Student: A lone tyrosine stands out among the leucines and alanines of the site on this target, a winged helix DNA-binding domain-containing protein from Actinomycetes.

The target sequence is: MELDDVVHQRVRLGILAVLHAAEAAEFSYLKQLLELTDGNLKRHLDVLVEAGYVTSERTGTGRRRTTITITEPGRAAFRREIESLRRLAEQPLPPTNVER

The starting minibinder is: SPTQEAIRDFRRLVKRRGARTVAEVRQAMRDFVAEYRRRSTLSPAAIRKVVEGLGSFYWYLVSKVLSQ

A model of the two together, with the target as the first chain:
């Protein structure tokens, strides 16, 4: 059984989790939310882009205007990692549906 | 976006409580979602999308706790 080392890494898992939720986010949002340096975030994003899990597009001047978008392969990879994580945790996911 | 705002606010709640165990993060998630549903003025569909997004980020936080 082979683990997906690209997604298993904590920082990259965090990036995919946010993007899975929001589809896209700016570089600065990810940096602040995940408490990363510019270089650390860029290195991990480069890995995700190379794997085909996200795309990166400059929407203005400078890196601060860069939008990161999750791809369908990225969504699939994230879902696989979450399945593995659920097996390790003692509790099921918290309820995300609340009865009316 | 509402989802990005909610994720940021949830992260802040987890930090404020000093949650260090899966059970503590789970409780923070339950509390946050309940309050979010109570206060939100968004449509039910929009709220569901935000809550589903929070679920994704919740698992990231769980992974962080498990690796400590």
């Amino acid at each position: 059984m082979e683990l997906d080392d690209v997604v298993h890494q904590r920082v990259r898992l965090g990036i995919l989790a946010v993007l899975h939720a929001a589809e896209a986010a700016e570089f600065s949002y990810l940096k602040q939310l995940l408490e990363l340096t510019d270089g650390n975030l860029k290195r991990h994003l480069d890995v995700l882009v190379e794997a085909g899990y996200v795309t990166s597009e400059r929407t203005g001047t400078g890196r601060r205007r860069t939008t990161i978008t999750i791809t369908e392969p990225g969504r699939a990879a994230f879902r696989r990692e979450i399945e593995s994580l659920r097996r390790l945790a003692e509790q099921p996911l918290p309820p995300t549906n609340v009865e009316r | 976006s509402p989802t990005q705002e909610a994720i940021r606010d949830f992260r802040r709640l987890v930090k404020r409580r000093g949650a260090r165990t899966v059970a503590e993060v789970r409780q923070a998630m339950r509390d946050f979602v309940a309050e979010y549903r109570r206060r939100s003025t968004l449509s039910p569909a929009a709220i569901r999308k935000v809550v589903e997004g929070l679920g994704s980020f919740y698992w990231y936080l769980v992974s962080k706790v498990l690796s400590q």

How do they meet?

Tutor: That tyrosine, target Y29, faces the binder's first helix, as do target L33 and E35. The binder's third helix lays F57, W59 and Y60 across a mostly hydrophobic surface. All structures and outcomes here are computed, not measured.

Student: Good or bad for binding: Q to L at position 4 with R to E at position 26?

Tutor: Good, by prediction, so this design becomes the running best. Binder Q4 hydrogen-bonds to the backbone of target A24. Leucine gives that up but keeps its hold on target Y29 and adds packing against A22 and A25, plausibly suiting this nonpolar patch. Binder position 26 has no stable contact, though its edit may contribute.

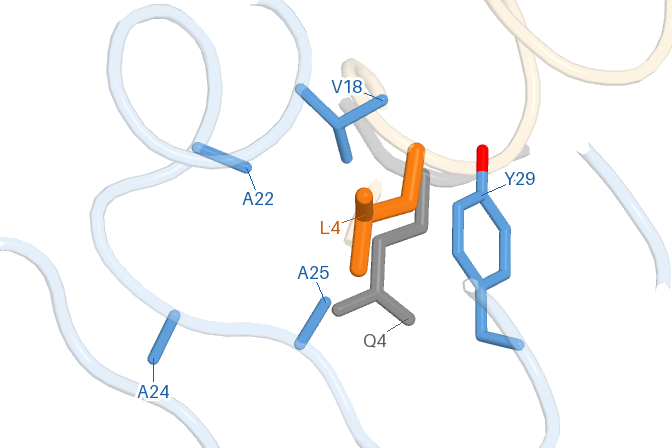
Q to L at position 4, with the old side chain gray, the new one orange, and target residues including A22, A25 and Y29 blue. Only one of the repeated predictions is pictured each time, with dashes for its possible hydrogen bonds; some don't hold up in repeat predictions, and the text doesn't count them.

Student: Does I to T at position 7, with E to D at position 52, improve complementarity?

Tutor: No, predicted binding worsens sharply. Threonine still meets target L33, but its hydroxyl probably suits a leucine neighbour less well than isoleucine's hydrocarbon does. Binder position 52 stays off the interface.

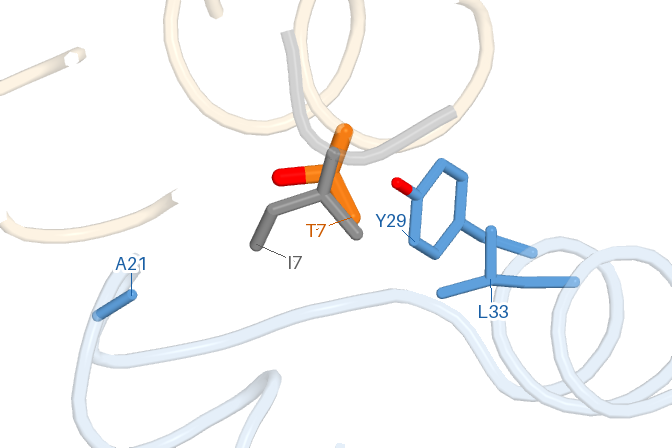
I to T at position 7, beside target A21, Y29 and L33.

Student: How is recognition affected by L to E at position 4, R to N at position 11 and G to D at position 55?

Tutor: Predicted recognition suffers badly. Glutamate loses leucine's packing against target A22 and A25, asparagine loses arginine's salt bridge to target E35, and aspartate only grazes target R86. Either loss could matter.

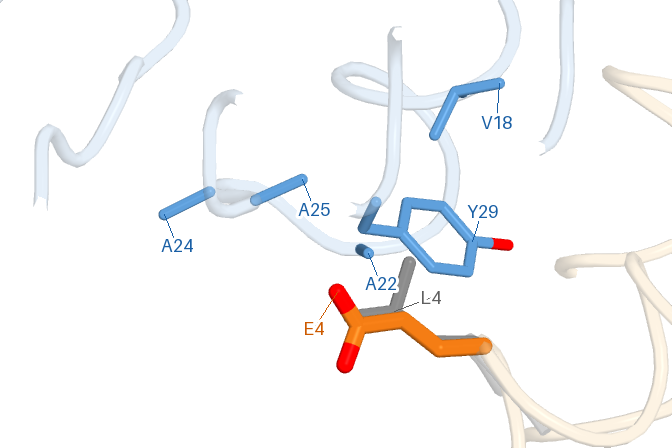
L to E at position 4, near target A22, A25 and Y29.

Student: Does Y to V at position 58, with Y to L at position 60, outperform the running best?

Tutor: No, it is predicted to fall far short. Binder Y60 rests against target L13, G14, A17 and L34, whereas binder Y58 only brushes target Q91. Losing the ring at position 60 is a plausible cause, but the edited binder cannot be placed reliably, so its contacts are unknown.

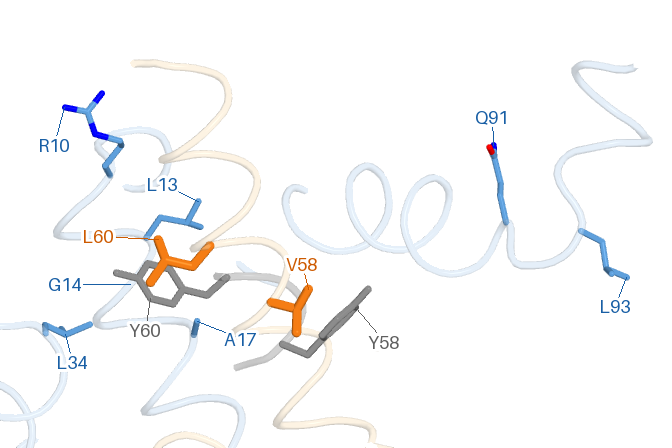
Y to L at position 60 and Y to V at position 58, with target L13, G14, L34 and Q91.

Student: True or false: Y to V at position 58 with S to Q at position 67 boosts affinity.

Tutor: False; predicted affinity drops steeply. Glutamine gains a hydrogen bond to target H8, and valine loses only the faint touch on target Q91. These contacts don't explain the drop.

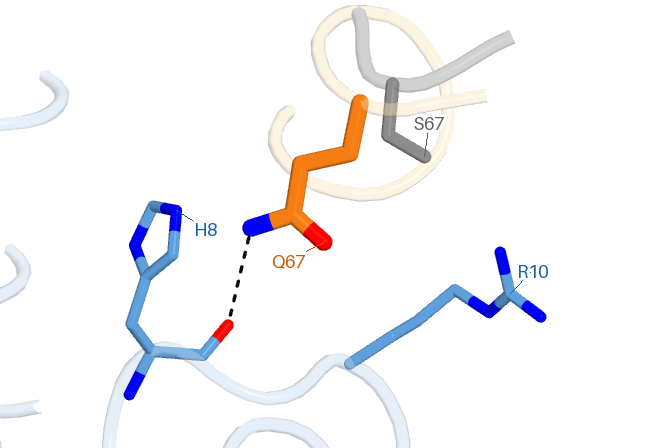
S to Q at position 67, near target H8 and R10.

Student: Good or bad: Y to F at position 58, W to Q at position 59 and S to Y at position 63?

Tutor: Very bad for predicted binding. Tryptophan spans target I82, R86 and A89, while the smaller, polar glutamine keeps only I82. The new tyrosine reaches target L13 as well as L85, and phenylalanine makes no lasting contact. The binder also shifts, taking its F57 off target L33. Lost aromatic surface and added bulk could both contribute.

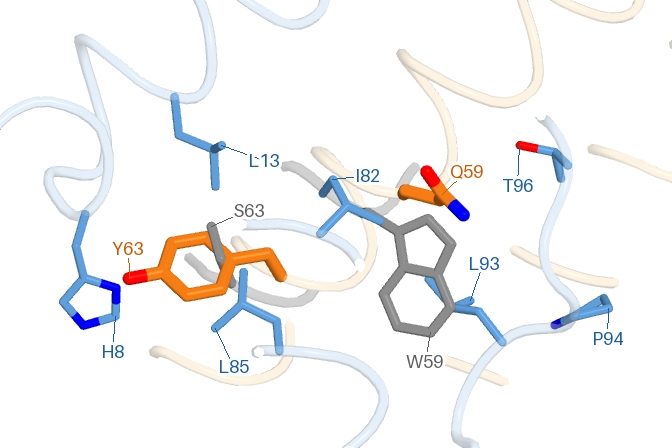
W to Q at position 59 and S to Y at position 63, with target L13, I82 and L85.

Student: Does V to A at position 22, with F to M at position 57, improve the fit?

Tutor: No, modelled binding is much worse. Binder F57 presses against target V18 and L33, which flexible methionine merely skims, suggesting that the ring fills this space better. Alanine loses a marginal contact with target Q91.

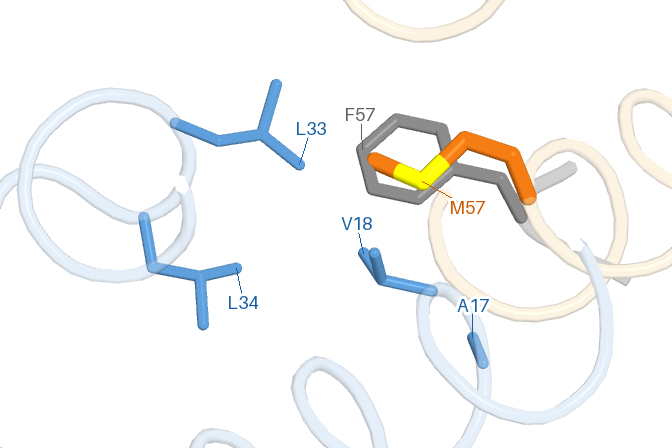
F to M at position 57, among target A17, V18, L33 and L34.

Student: What happens to recognition with I to V at position 7, K to I at position 15 and Y to F at position 58?

Tutor: It is predicted to suffer greatly. Valine still touches target L33, but the uncharged isoleucine cannot replace lysine's salt bridge to target E35, and phenylalanine drops the light touch on target Q91. The bridge is the clearest loss, though its effect isn't isolated.

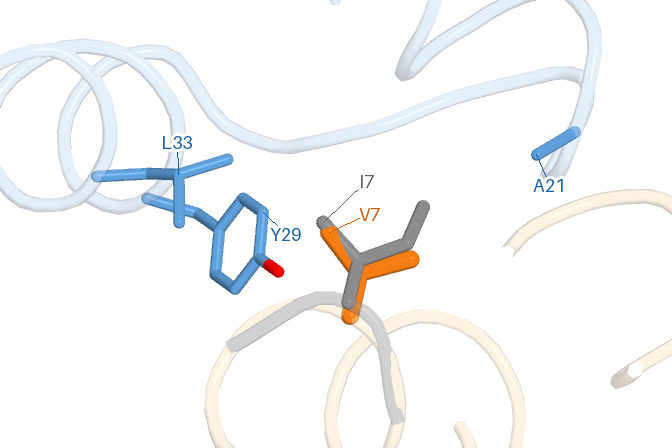
I to V at position 7, beside target A21, Y29 and L33.

Student: Is it correct that T to I at position 3, with K to E at position 64, outperforms the running best?

Tutor: Correct, as a prediction, and both edits carry forward. Threonine touches target A21, while isoleucine covers A22 too, which may suit these nonpolar alanines. Glutamate, like lysine, lies against target R10. It could relieve repulsion between positive charges, although no salt bridge appears.

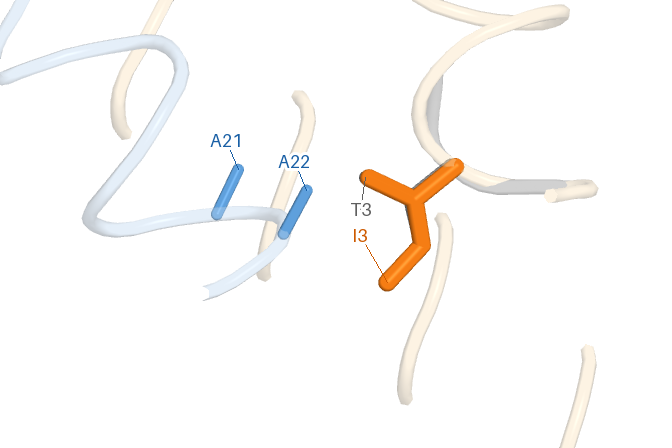
T to I at position 3, beside target A21 and A22.

Student: True or false: Y to T at position 60, S to I at position 63 and S to E at position 67 raise affinity.

Tutor: False; expected affinity falls a long way. The shorter threonine loses tyrosine's reach to target R10 and L34, a likely cost. Isoleucine keeps contact with target L85, and glutamate hydrogen-bonds to target H8. The binder moves, and its R11 loses a hydrogen bond to the backbone of target L33.

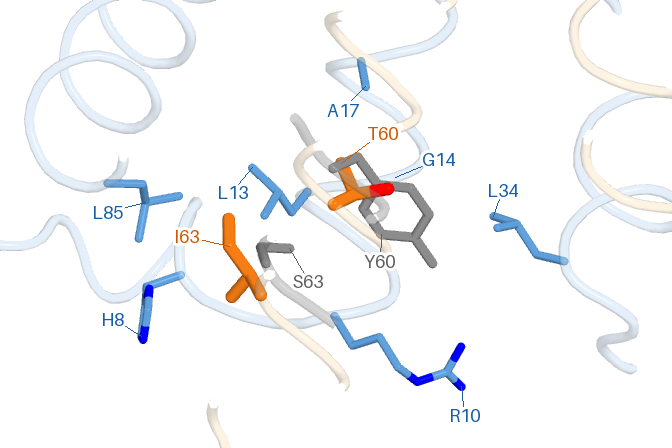
Y to T at position 60 and S to I at position 63, with target R10, L13, L34 and L85.

Student: Good or bad: L to H at position 4 with I to F at position 7?

Tutor: Very bad, the prediction says. Histidine trades packing against target A25 for a hydrogen bond to the A24 backbone, and phenylalanine adds target V18 and A21 to L33. The binder repositions, gaining target L93 and P94 while its Y60 leaves target A17. Extra bulk may disturb the fit despite the new contacts.

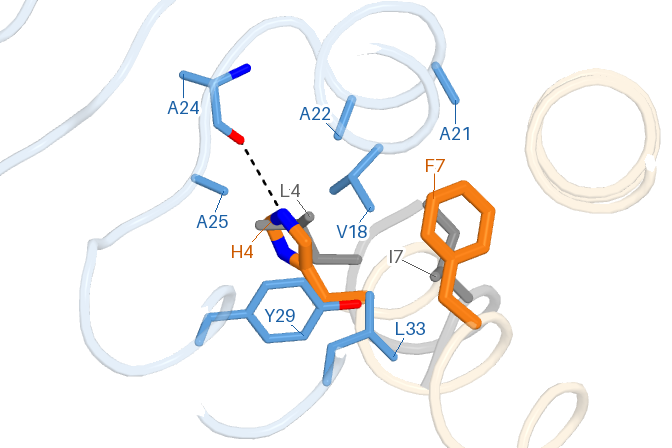
L to H at position 4 and I to F at position 7, with target V18, A24, Y29 and L33.

Student: Does R to M at position 8, with G to I at position 53, improve complementarity?

Tutor: No, predicted binding is far weaker. Glancing contacts become firmer, methionine's with target Y29 and L33, now joined by Q32, and isoleucine's with target A21. Binder R11 loses its hydrogen bond to the target L33 backbone, but the contacts give no clear explanation.

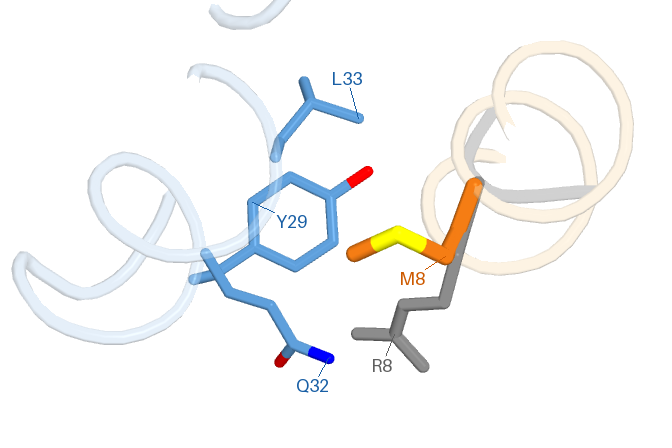
R to M at position 8, beside target Y29, Q32 and L33.

Student: I wonder how recognition responds to S to D at position 56, S to A at position 63 and V to P at position 65.

Tutor: Predicted recognition improves, making this the running best. Aspartate keeps serine's hydrogen bond to target H20 and contact with F78, adding packing against H20 and a hydrogen bond to the A21 backbone. Alanine stays on target L85, and proline has no stable contact. Binder L66 gains target L85, and binder Y60 gains a backbone hydrogen bond to target R10. These gains may outweigh two losses: binder Y60 leaves target A17, and binder R11 loses its bond to the target L33 backbone.

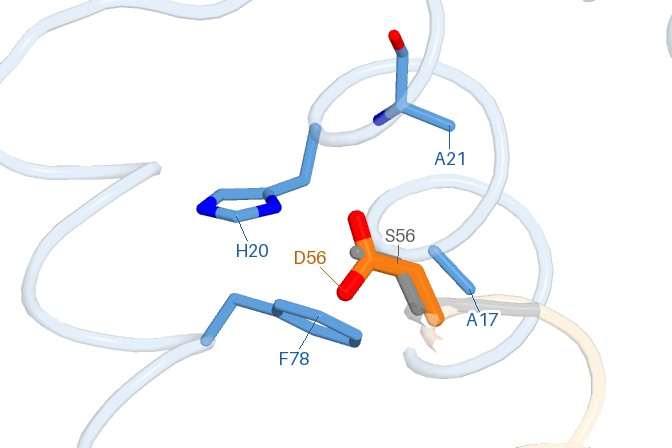
S to D at position 56, with target H20, A21 and F78.

Student: Do L to F at position 4, Y to W at position 60 and L to I at position 66 beat the running best?

Tutor: No, the design is predicted to do far worse. The old residues all touch the target: binder L4 around target Y29, binder Y60 around target G14, and binder L66 at target L85 and A89. Larger rings may not fit, but the new complex is too uncertain to show why it falls behind.

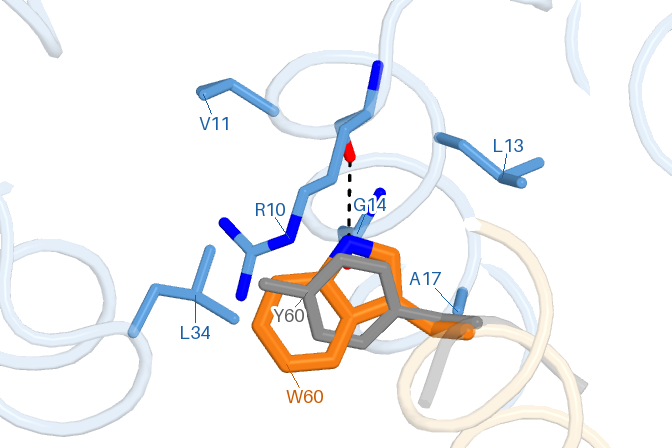
Y to W at position 60, near target R10, L13, G14 and L34.

Student: True or false: G to A at position 53, W to L at position 59 and E to L at position 64 boost affinity.

Tutor: False; computed affinity is much lower. Binder L59 loses tryptophan's contacts with target L85 and A89, again suggesting that a broad ring matters. Binder L64 settles against target R10 and L13, and alanine, like glycine, hardly reaches target A21. Binder D56, Y60 and L66 also lose contacts.

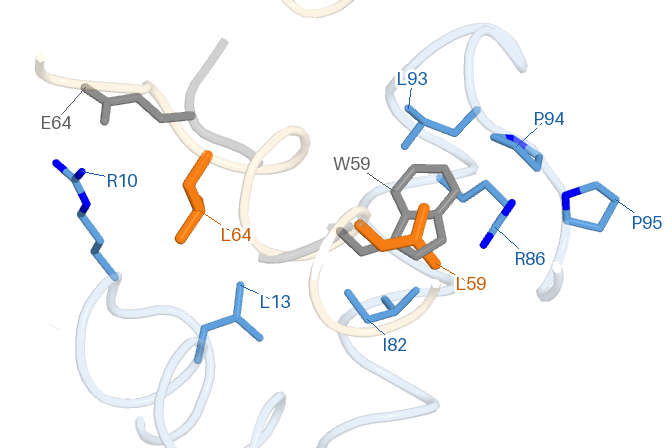
W to L at position 59 and E to L at position 64, with target R10, L13, I82 and R86.

Student: Good or bad: L to E at position 4 with D to S at position 56?

Tutor: Bad for predicted binding. Glutamate again abandons target A22 and A25. Serine keeps the hydrogen bond to target H20, but loses the packing against it and the bond to the target A21 backbone. Both changes plausibly cost something.

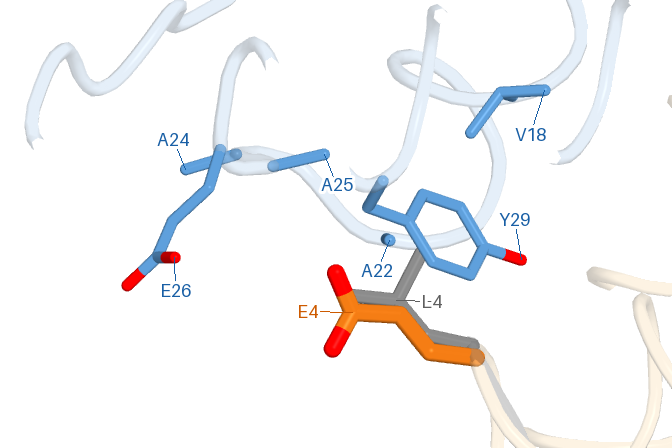
L to E at position 4, beside target A22, A25 and Y29.

Student: Which design is best overall?

Tutor: The one carrying binder I3, L4, E26, D56, A63, E64 and P65. It is predicted to bind far better than the start, with a confidently modelled interface.

Its sequence is: SPILEAIRDFRRLVKRRGARTVAEVEQAMRDFVAEYRRRSTLSPAAIRKVVEGLGDFYWYLVAEPLSQ

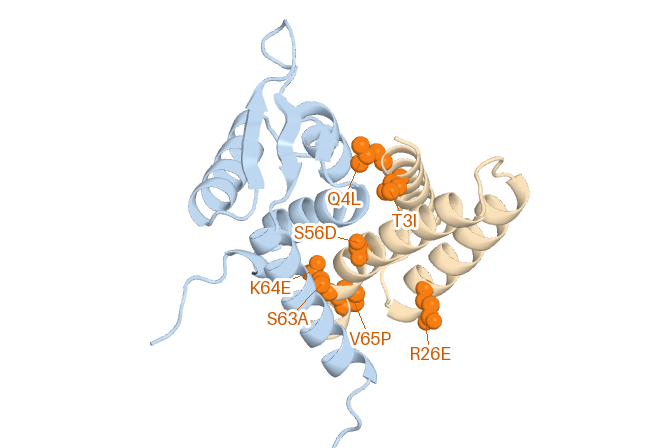
The final complex, with the target pale blue, the binder pale orange, and side chains that differ from the start as orange spheres.

Student: What does this target want from a binder?

Tutor: The edits come in groups, so individual preferences are inferences. On the binder's first helix, the predictions favor aliphatic I3, L4 and I7 against target A21, A22, A25, Y29 and L33, with positive binder R11 and K15 near target L33 and E35.

On the third helix, they favor three aromatics: F57 against target V18 and L33, W59 across the target helix from I82 to A89, and Y60 over target L13, G14 and L34. Around these, they favor a hydrogen-bonding aspartate at position 56 for target H20, and nonpolar binder A63 and L66 for target L85.

They disfavor designs that replace those aromatics, put polar or bulky side chains at positions 4 or 7, or remove the positive charges at 11 or 15, even where new contacts appear elsewhere.